Target, a bacterial SCP2 domain-containing protein: MKFSFLLYALKIKIQKAAKKSAEFKEHLKEKNFTLVIKTADGKRGRFFTFLNGDVISKKGDDTNANVSLIWKDADSAFKIMASGNNEETMKALQNGILKLEGDAQLALWFTGTIKMMMKA

Starting binder, a nanobody numbered sequentially along its chain: QVQLQESGGGLVQPGGSLRLSCAASGSISSIEVGGWYRQAPGKQREPVAISDDRGYTIYAEPVKGRFTISRDNAQNKVYLQMNSLKPEDTAVYYCWLLFYGEDPASWGQGTQVTVSS

The two are predicted to dock like this:
């Protein structure tokens, strides 16, 4: 529940930042792709499709997403994502709490996008 | 289980037009989000056009003004009208549909579009 709400809040924050900042909206135009953030058991997740400066996001999975961020479980995901600490995210990737499937360059772009959004 | 079938692809000269159709079978609910993706040789699959359940449409910049996504929610169909086609539009085109209450989103098998003189 906390994890699913955090993902919904993330969608809203991205959309609001794109409306308020032309610079952020221009940044979003750099990549057109779909990213999924989900739990390994497949019970919780949300996709984000970035297209021409906009994002469309719904609860659920997309098995052909360009990149998937797969958390071992929802509690670990919430704790680390809510911290906003990129170092903890990298540690989670190194120790298997977070798995990356697909295009790592798109995952890096996404994390940089979130960092840019949080500074605004 | 939902199955999607694209049709309308083919070989066309530059400047030509094609209309892609995506028909869904096996679903009892309506389309929440409909879209078209494409994959050119040696490249990753990328979104081209998306239509949400509020009628919002979004297009990739290279196709904006030339492609039009539309949907027939009563028949669970999505279309992509492609005008002024260019060789760089050559790709396999996939429809992608999310139905209310369904998870994950459904993908079609793809239809080849080749734009060549």
């Amino acid at each position: 529940m906390k994890f699913s709400f955090l993902l919904y809040a993330l969608k809203i924050k991205i959309q609001k930042a794109a409306k308020k900042s032309a610079e952020f909206k221009e940044h979003l135009k750099e990549k057109n792709f779909t990213l999924v953030i989900k739990t390994a058991d497949g019970k919780r997740g949300r996709f984000f499709t970035f297209l021409n400066g906009d994002v469309i996001s719904k609860k659920g999975d997309d098995t052909n997403a360009n990149v998937s961020l797969i958390w071992k479980d929802a509690d670990s995901a919430f704790k680390i994502m809510a911290s906003g600490n990129n170092e903890e995210t990298m540690k989670a990737l190194q120790n298997g709490i977070l798995k990356l499937e697909g295009d790592a360059q798109l995952a890096l772009w996404f994390t940089g996008t979130i960092k840019m959004m949080m500074k605004a | 289980q939902v199955q999607l079938q694209e049709s309308g692809g083919g070989l066309v000269q530059p400047g030509g037009s094609l209309r892609l159709s995506c028909a869904a079978s096996g679903s009892i609910s309506s389309i929440e989000v409909g879209g078209w993706y494409r994959q050119a040789p040696g490249k990753q699959r990328e979104p081209v056009a998306i239509s949400d359940d509020r009628g919002y449409t979004i297009y990739a910049e290279p196709v904006k003004g030339r492609f039009t996504i539309s949907r027939d929610n009563a028949q669970n169909k999505v279309y992509l009208q492609m005008n002024s086609l260019k060789p760089e539009d050559t790709a396999v085109y996939y429809c992608w549909l999310l139905f209310y209450g369904e998870d994950p989103a459904s993908w079609g098998q793809g239809t080849q579009v080749t734009v060549s003189s």

The site was mostly β-strand. The target's F47, T49, L51 and I56 offered a largely hydrophobic surface, with D54 and K58 nearby, followed by an acidic loop running from G60 to N64. The nanobody met it with all three CDRs and several framework residues. Every structure and outcome here reflects a prediction model's reading of the interface, and none was measured in a lab.

## Mutant 1: D53Y

With D53Y in the binder, predicted affinity fell sharply. This CDR2 aspartate had only grazed the target's K58, and tyrosine found no steady partner. The binder's V33 also left K58, and its W107 lost a hydrogen bond to the target's D62. The bulky ring may have shifted the pose.

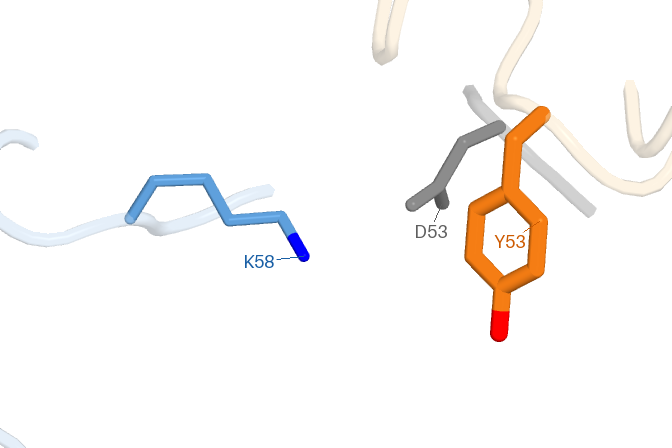
D53Y beside the target's K58, with the old side chain gray, the new one orange and target residues blue. These views use one predicted model apiece and draw its polar contacts as dashes; a bond that most other predictions lack is treated as absent in the text.

## Mutant 2: Y59F+L98I

As a variant of the incumbent, Y59F+L98I was a weaker predicted binder. Position 59 in CDR2 kept its backbone hydrogen bond to the target's N52. In CDR3, leucine 98 had lain against the target's F47 and K58, whereas isoleucine reached only F47. Either mutation could have been responsible.

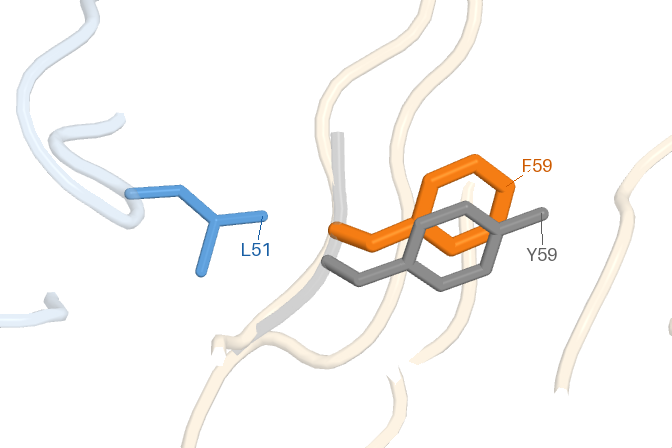
Y59F with the target's L51.

## Mutant 3: L98Y

L98Y was modelled as a better binder than the incumbent. Tyrosine kept both of leucine's contacts, with the target's F47 and K58, and added a hydrogen bond to the backbone of its K59. A ring suits a phenyl group and a lysine's aliphatic stem, and the hydroxyl probably supplied an extra anchor. Y98 was carried forward.

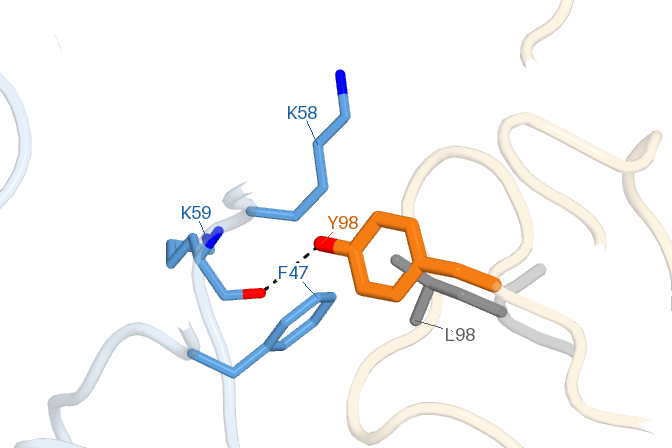
L98Y with the target's F47, K58 and K59.

## Mutant 4: W96L

Introducing W96L cut predicted affinity heavily. At the base of CDR3, tryptophan had rested on the target's F47 and hydrogen-bonded to its D62. Leucine did neither, touching the target's N64 instead. Although the binder's Y98 picked up D62, its Y37 lost hydrogen bonds to the target's T34 and T49. The indole's combination of broad face and NH donor was apparently hard to replace.

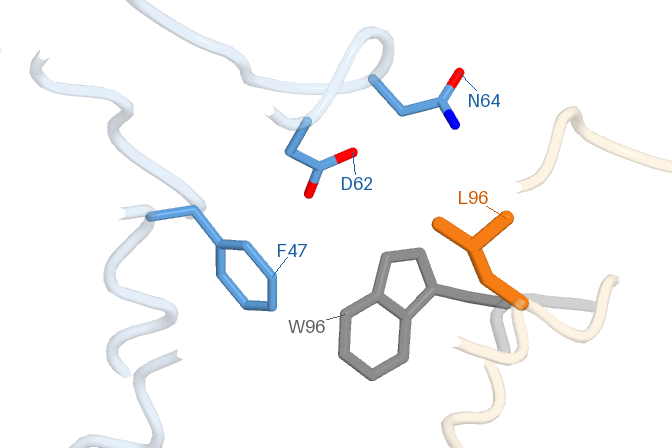
W96L with the target's F47, D62 and N64.

## Mutant 5: Y59R

Against the incumbent, Y59R was expected to bind more weakly. Arginine preserved the backbone hydrogen bond to the target's N52, and nothing else changed, so the contacts left the loss unexplained.

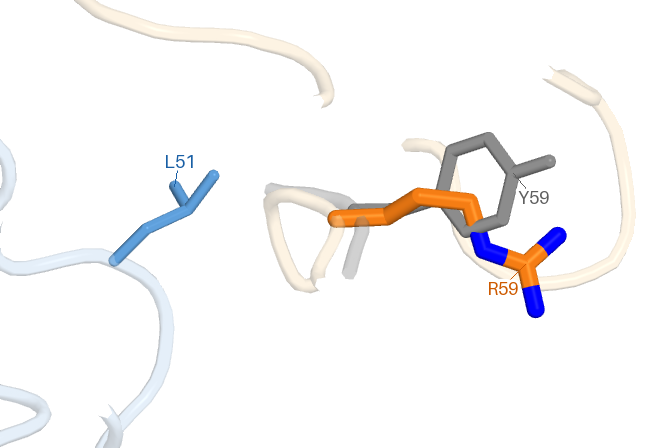
Y59R with the target's L51.

## Mutant 6: Y59L

The Y59L mutant was a worse predicted binder than the incumbent. The bond to the target's N52 survived again, though the framework's Q44 and R45 lost contacts with the target's N66 and N64, while new packing appeared elsewhere. Tyrosine may have mattered indirectly, by supporting the nanobody's own shape.

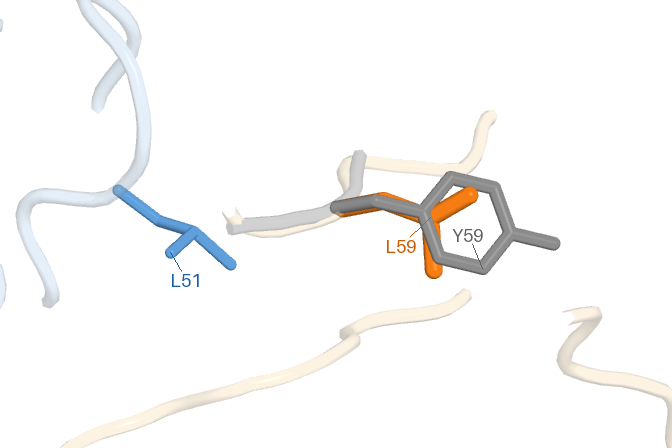
Y59L with the target's L51.

## Mutant 7: Y56W

Putting Y56W into CDR2 lowered predicted affinity. Tyrosine had hydrogen-bonded to the target's D54, while tryptophan made no lasting contact. A well-placed donor seemed more useful beside that carboxylate than a larger ring.

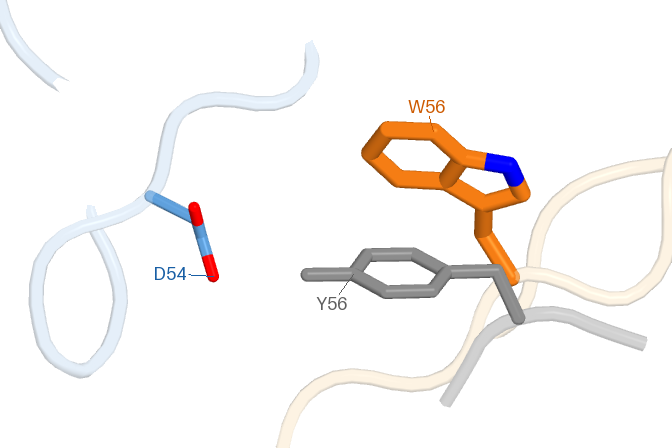
Y56W with the target's D54.

## Mutant 8: R54E+Y98L

R54E+Y98L was computed to bind far more weakly than the incumbent. In CDR2, arginine 54 had had no steady partner, and glutamate formed salt bridges with the target's K11 and K58. However, the binder's E32 lost its own bridge to K58, Y37 lost both threonine bonds, and leucine 98 gave up the bond to the target's K59. The two glutamates may have competed for one lysine, but the reversion at 98 prevented a clean attribution.

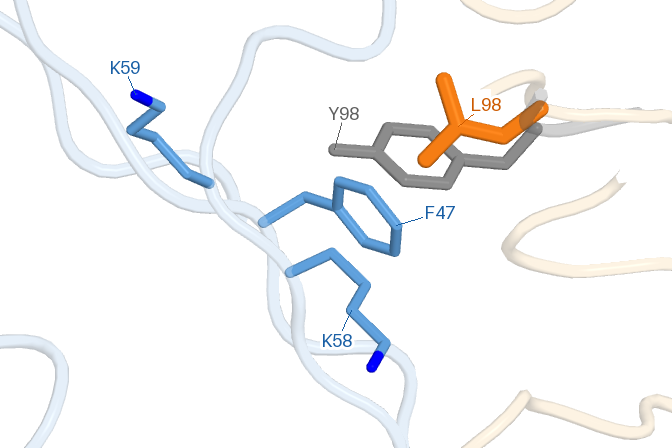
Y98L with the target's F47, K58 and K59.

## Mutant 9: E32L+Y98L

E32L+Y98L was a much worse predicted binder, and the model could not place it reliably. Leucine could reproduce neither the salt bridge from CDR1's E32 to the target's K58 nor Y98's hydrogen bond. Since the starting design had docked with L98, suspicion fell on the lost acid, although E32L was never tested alone.

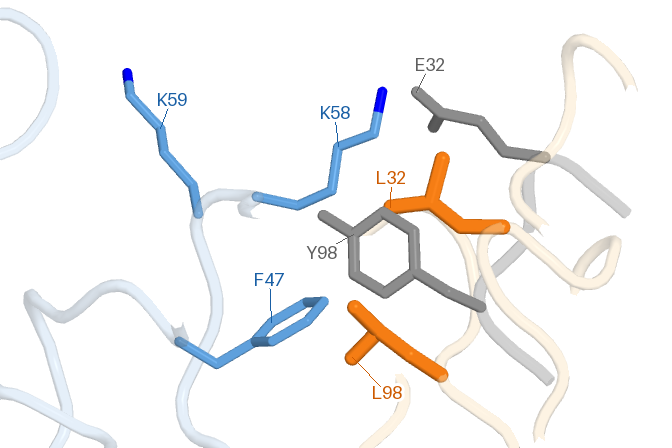
Y98L+E32L with the target's F47, K58 and K59.

## Mutant 10: Y98N

With Y98N, predicted affinity dropped steeply. Asparagine still touched the target's F47 but lost its K58 and K59, and the framework's Y37 and Q44 shed contacts too. Polarity alone was apparently insufficient without tyrosine's reach and packing surface.

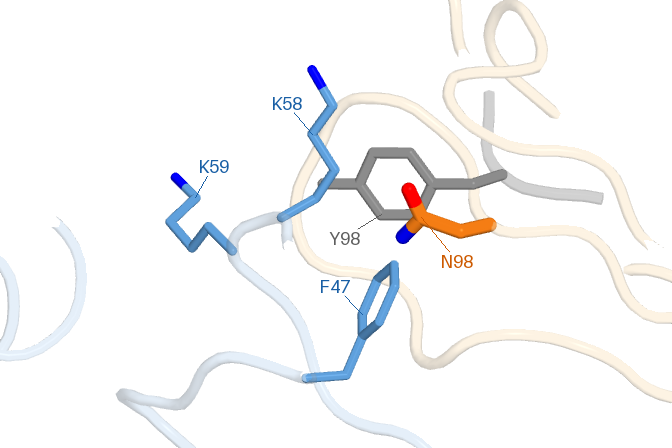
Y98N with the target's F47, K58 and K59.

## Mutant 11: A105G

Compared with the incumbent, A105G was a far weaker binder in the model. This CDR3 alanine had made a backbone-to-backbone hydrogen bond with the target's D61, which glycine scarcely brushed. The binder's W96 also lost its bond to the target's D62. Glycine has the same backbone groups, so its flexibility or missing methyl probably unsettled the loop.

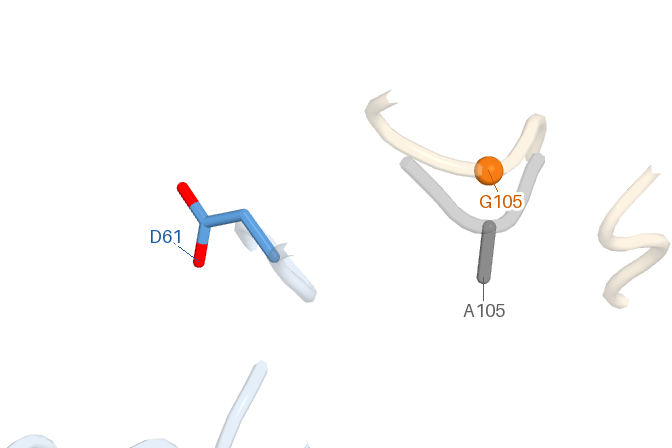
A105G with the target's D61.

## Mutant 12: Y56K+D103N

Y56K+D103N was predicted to bind better than the incumbent. Lysine 56 replaced a hydrogen bond to the target's D54 with a salt bridge. In CDR3, asparagine 103 lay against the target's G60 just as aspartate had, but without a negative charge near the acidic loop. Either change could have helped, and both were carried forward.

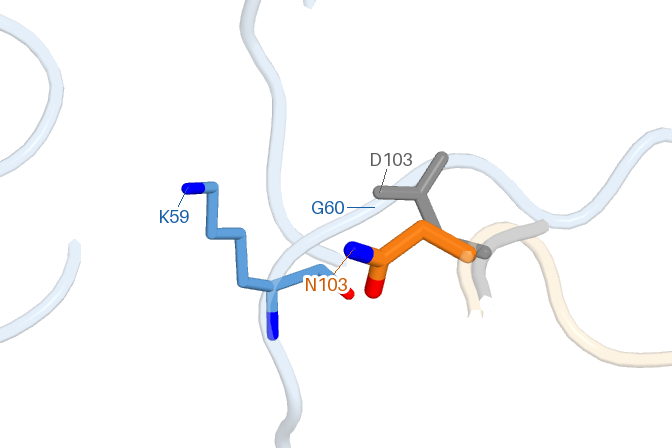
D103N with the target's K59 and G60.

## Mutant 13: P104R

Adding P104R raised predicted affinity. Like proline, arginine packed against the target's D61, and it formed no salt bridge. Its CDR3 neighbours adjusted: N103 traded contact with the target's G60 for a backbone-to-backbone hydrogen bond with D61, and A105 gained the target's D62. Releasing proline's constraint may have let the loop settle, perhaps helped by the positive charge. R104 joined the incumbent.

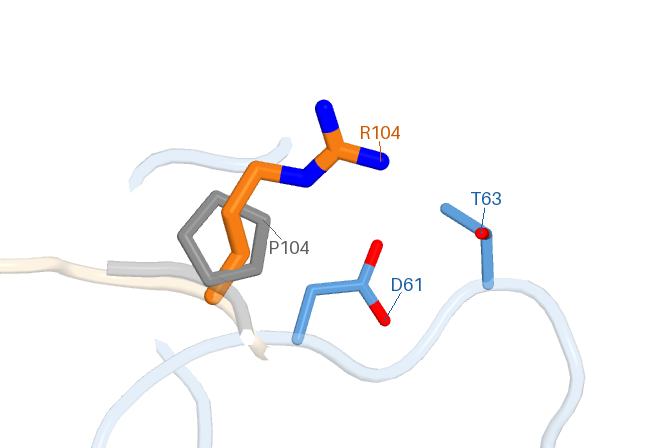
P104R with the target's D61 and T63.

## Mutant 14: Y98L

On this incumbent, Y98L alone made a weaker predicted binder. Leucine retained the target's F47 and K58 but lost the bond to its K59 backbone, while the binder's A105 slipped off the target's D62. This mirrored mutant 3 and supported a role for the hydroxyl.

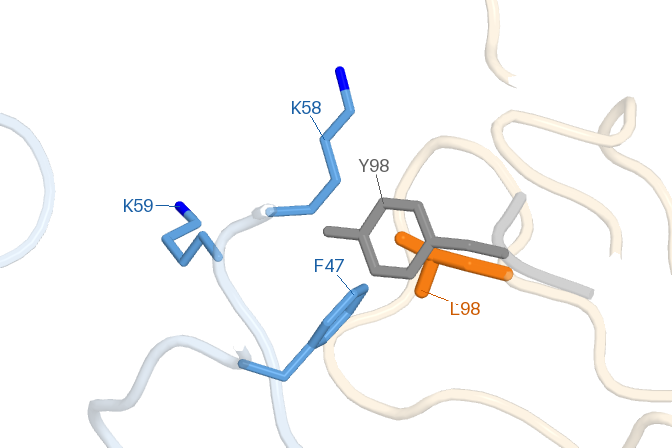
Y98L with the target's F47, K58 and K59.

## Mutant 15: Y98E+A105D

Y98E+A105D was modelled as much worse than the incumbent, with no trustworthy docking. It removed the ring that had lain on the target's F47 and put a carboxylate where alanine had met the target's D61 and D62. Lost packing and charge repulsion were both plausible, but could not be separated.

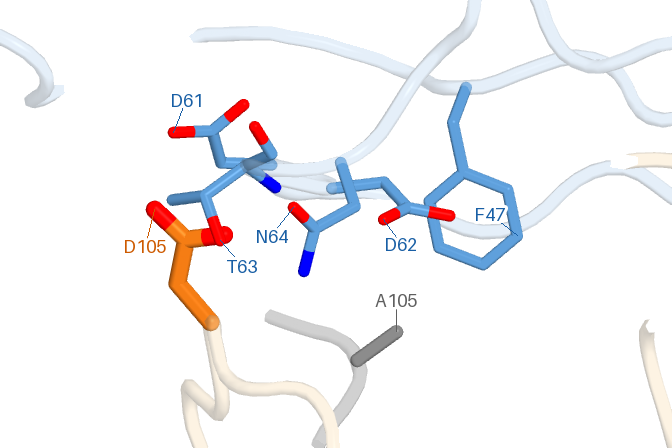
A105D laid onto the earlier design's pose, with the target's F47, D61, D62, T63 and N64.

## Mutant 16: A105R

When A105R went into the binder, predicted affinity fell. Arginine kept alanine's contacts and added a salt bridge to the target's D62 and hydrogen bonds to its T34 and T49. Meanwhile the binder's W96 lost both F47 and D62, and its Y37 lost T49. The long side chain seemed to gain its partners at its neighbours' expense.

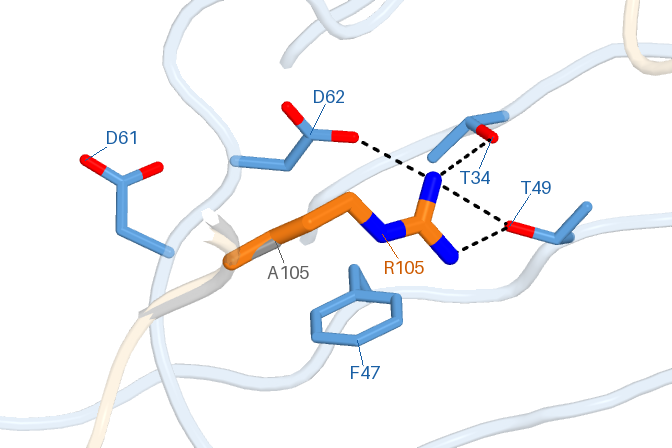
A105R with the target's T34, F47, T49, D61 and D62.

## The final design

The best design was mutant 13, carrying Y56K+L98Y+D103N+P104R. It had a confidently modelled interface and was predicted to bind far better than the starting nanobody.

Final sequence: QVQLQESGGGLVQPGGSLRLSCAASGSISSIEVGGWYRQAPGKQREPVAISDDRGKTIYAEPVKGRFTISRDNAQNKVYLQMNSLKPEDTAVYYCWLYFYGENRASWGQGTQVTVSS

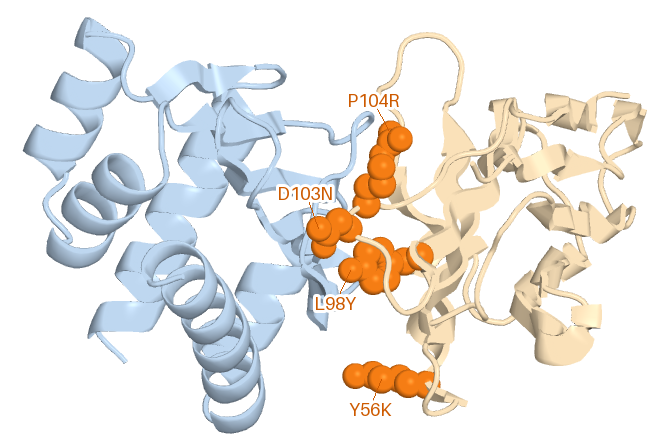
The final complex, with the target pale blue, the binder pale orange and side chains that differ from the start as orange spheres.

## What the target wants

The predictions favored two aromatic hydrogen-bond donors on the target's F47: the binder's W96, which also reached the target's D62, and Y98, which reached its K58 and K59. Alanine did best at binder position 105, with its backbone paired to the target's D61. Beside that acidic loop they favored arginine over proline at 104. They also favored the pairing of neutral N103 with K56, a cation facing the target's D54.

The binder's E32 supplied an acid for the target's K58, and tyrosine remained preferable at binder position 59. Its P47, I50 and I58 covered the hydrophobic strands, while Y37 and W107 added hydrogen bonds, though none of these five was varied.

The predictions argued against bulky rings at binder positions 53 and 56, smaller side chains at 96 and 98, glycine or arginine at 105 and, less certainly, added acids in CDR3. New salt bridges did not pay in mutants that also lost established contacts.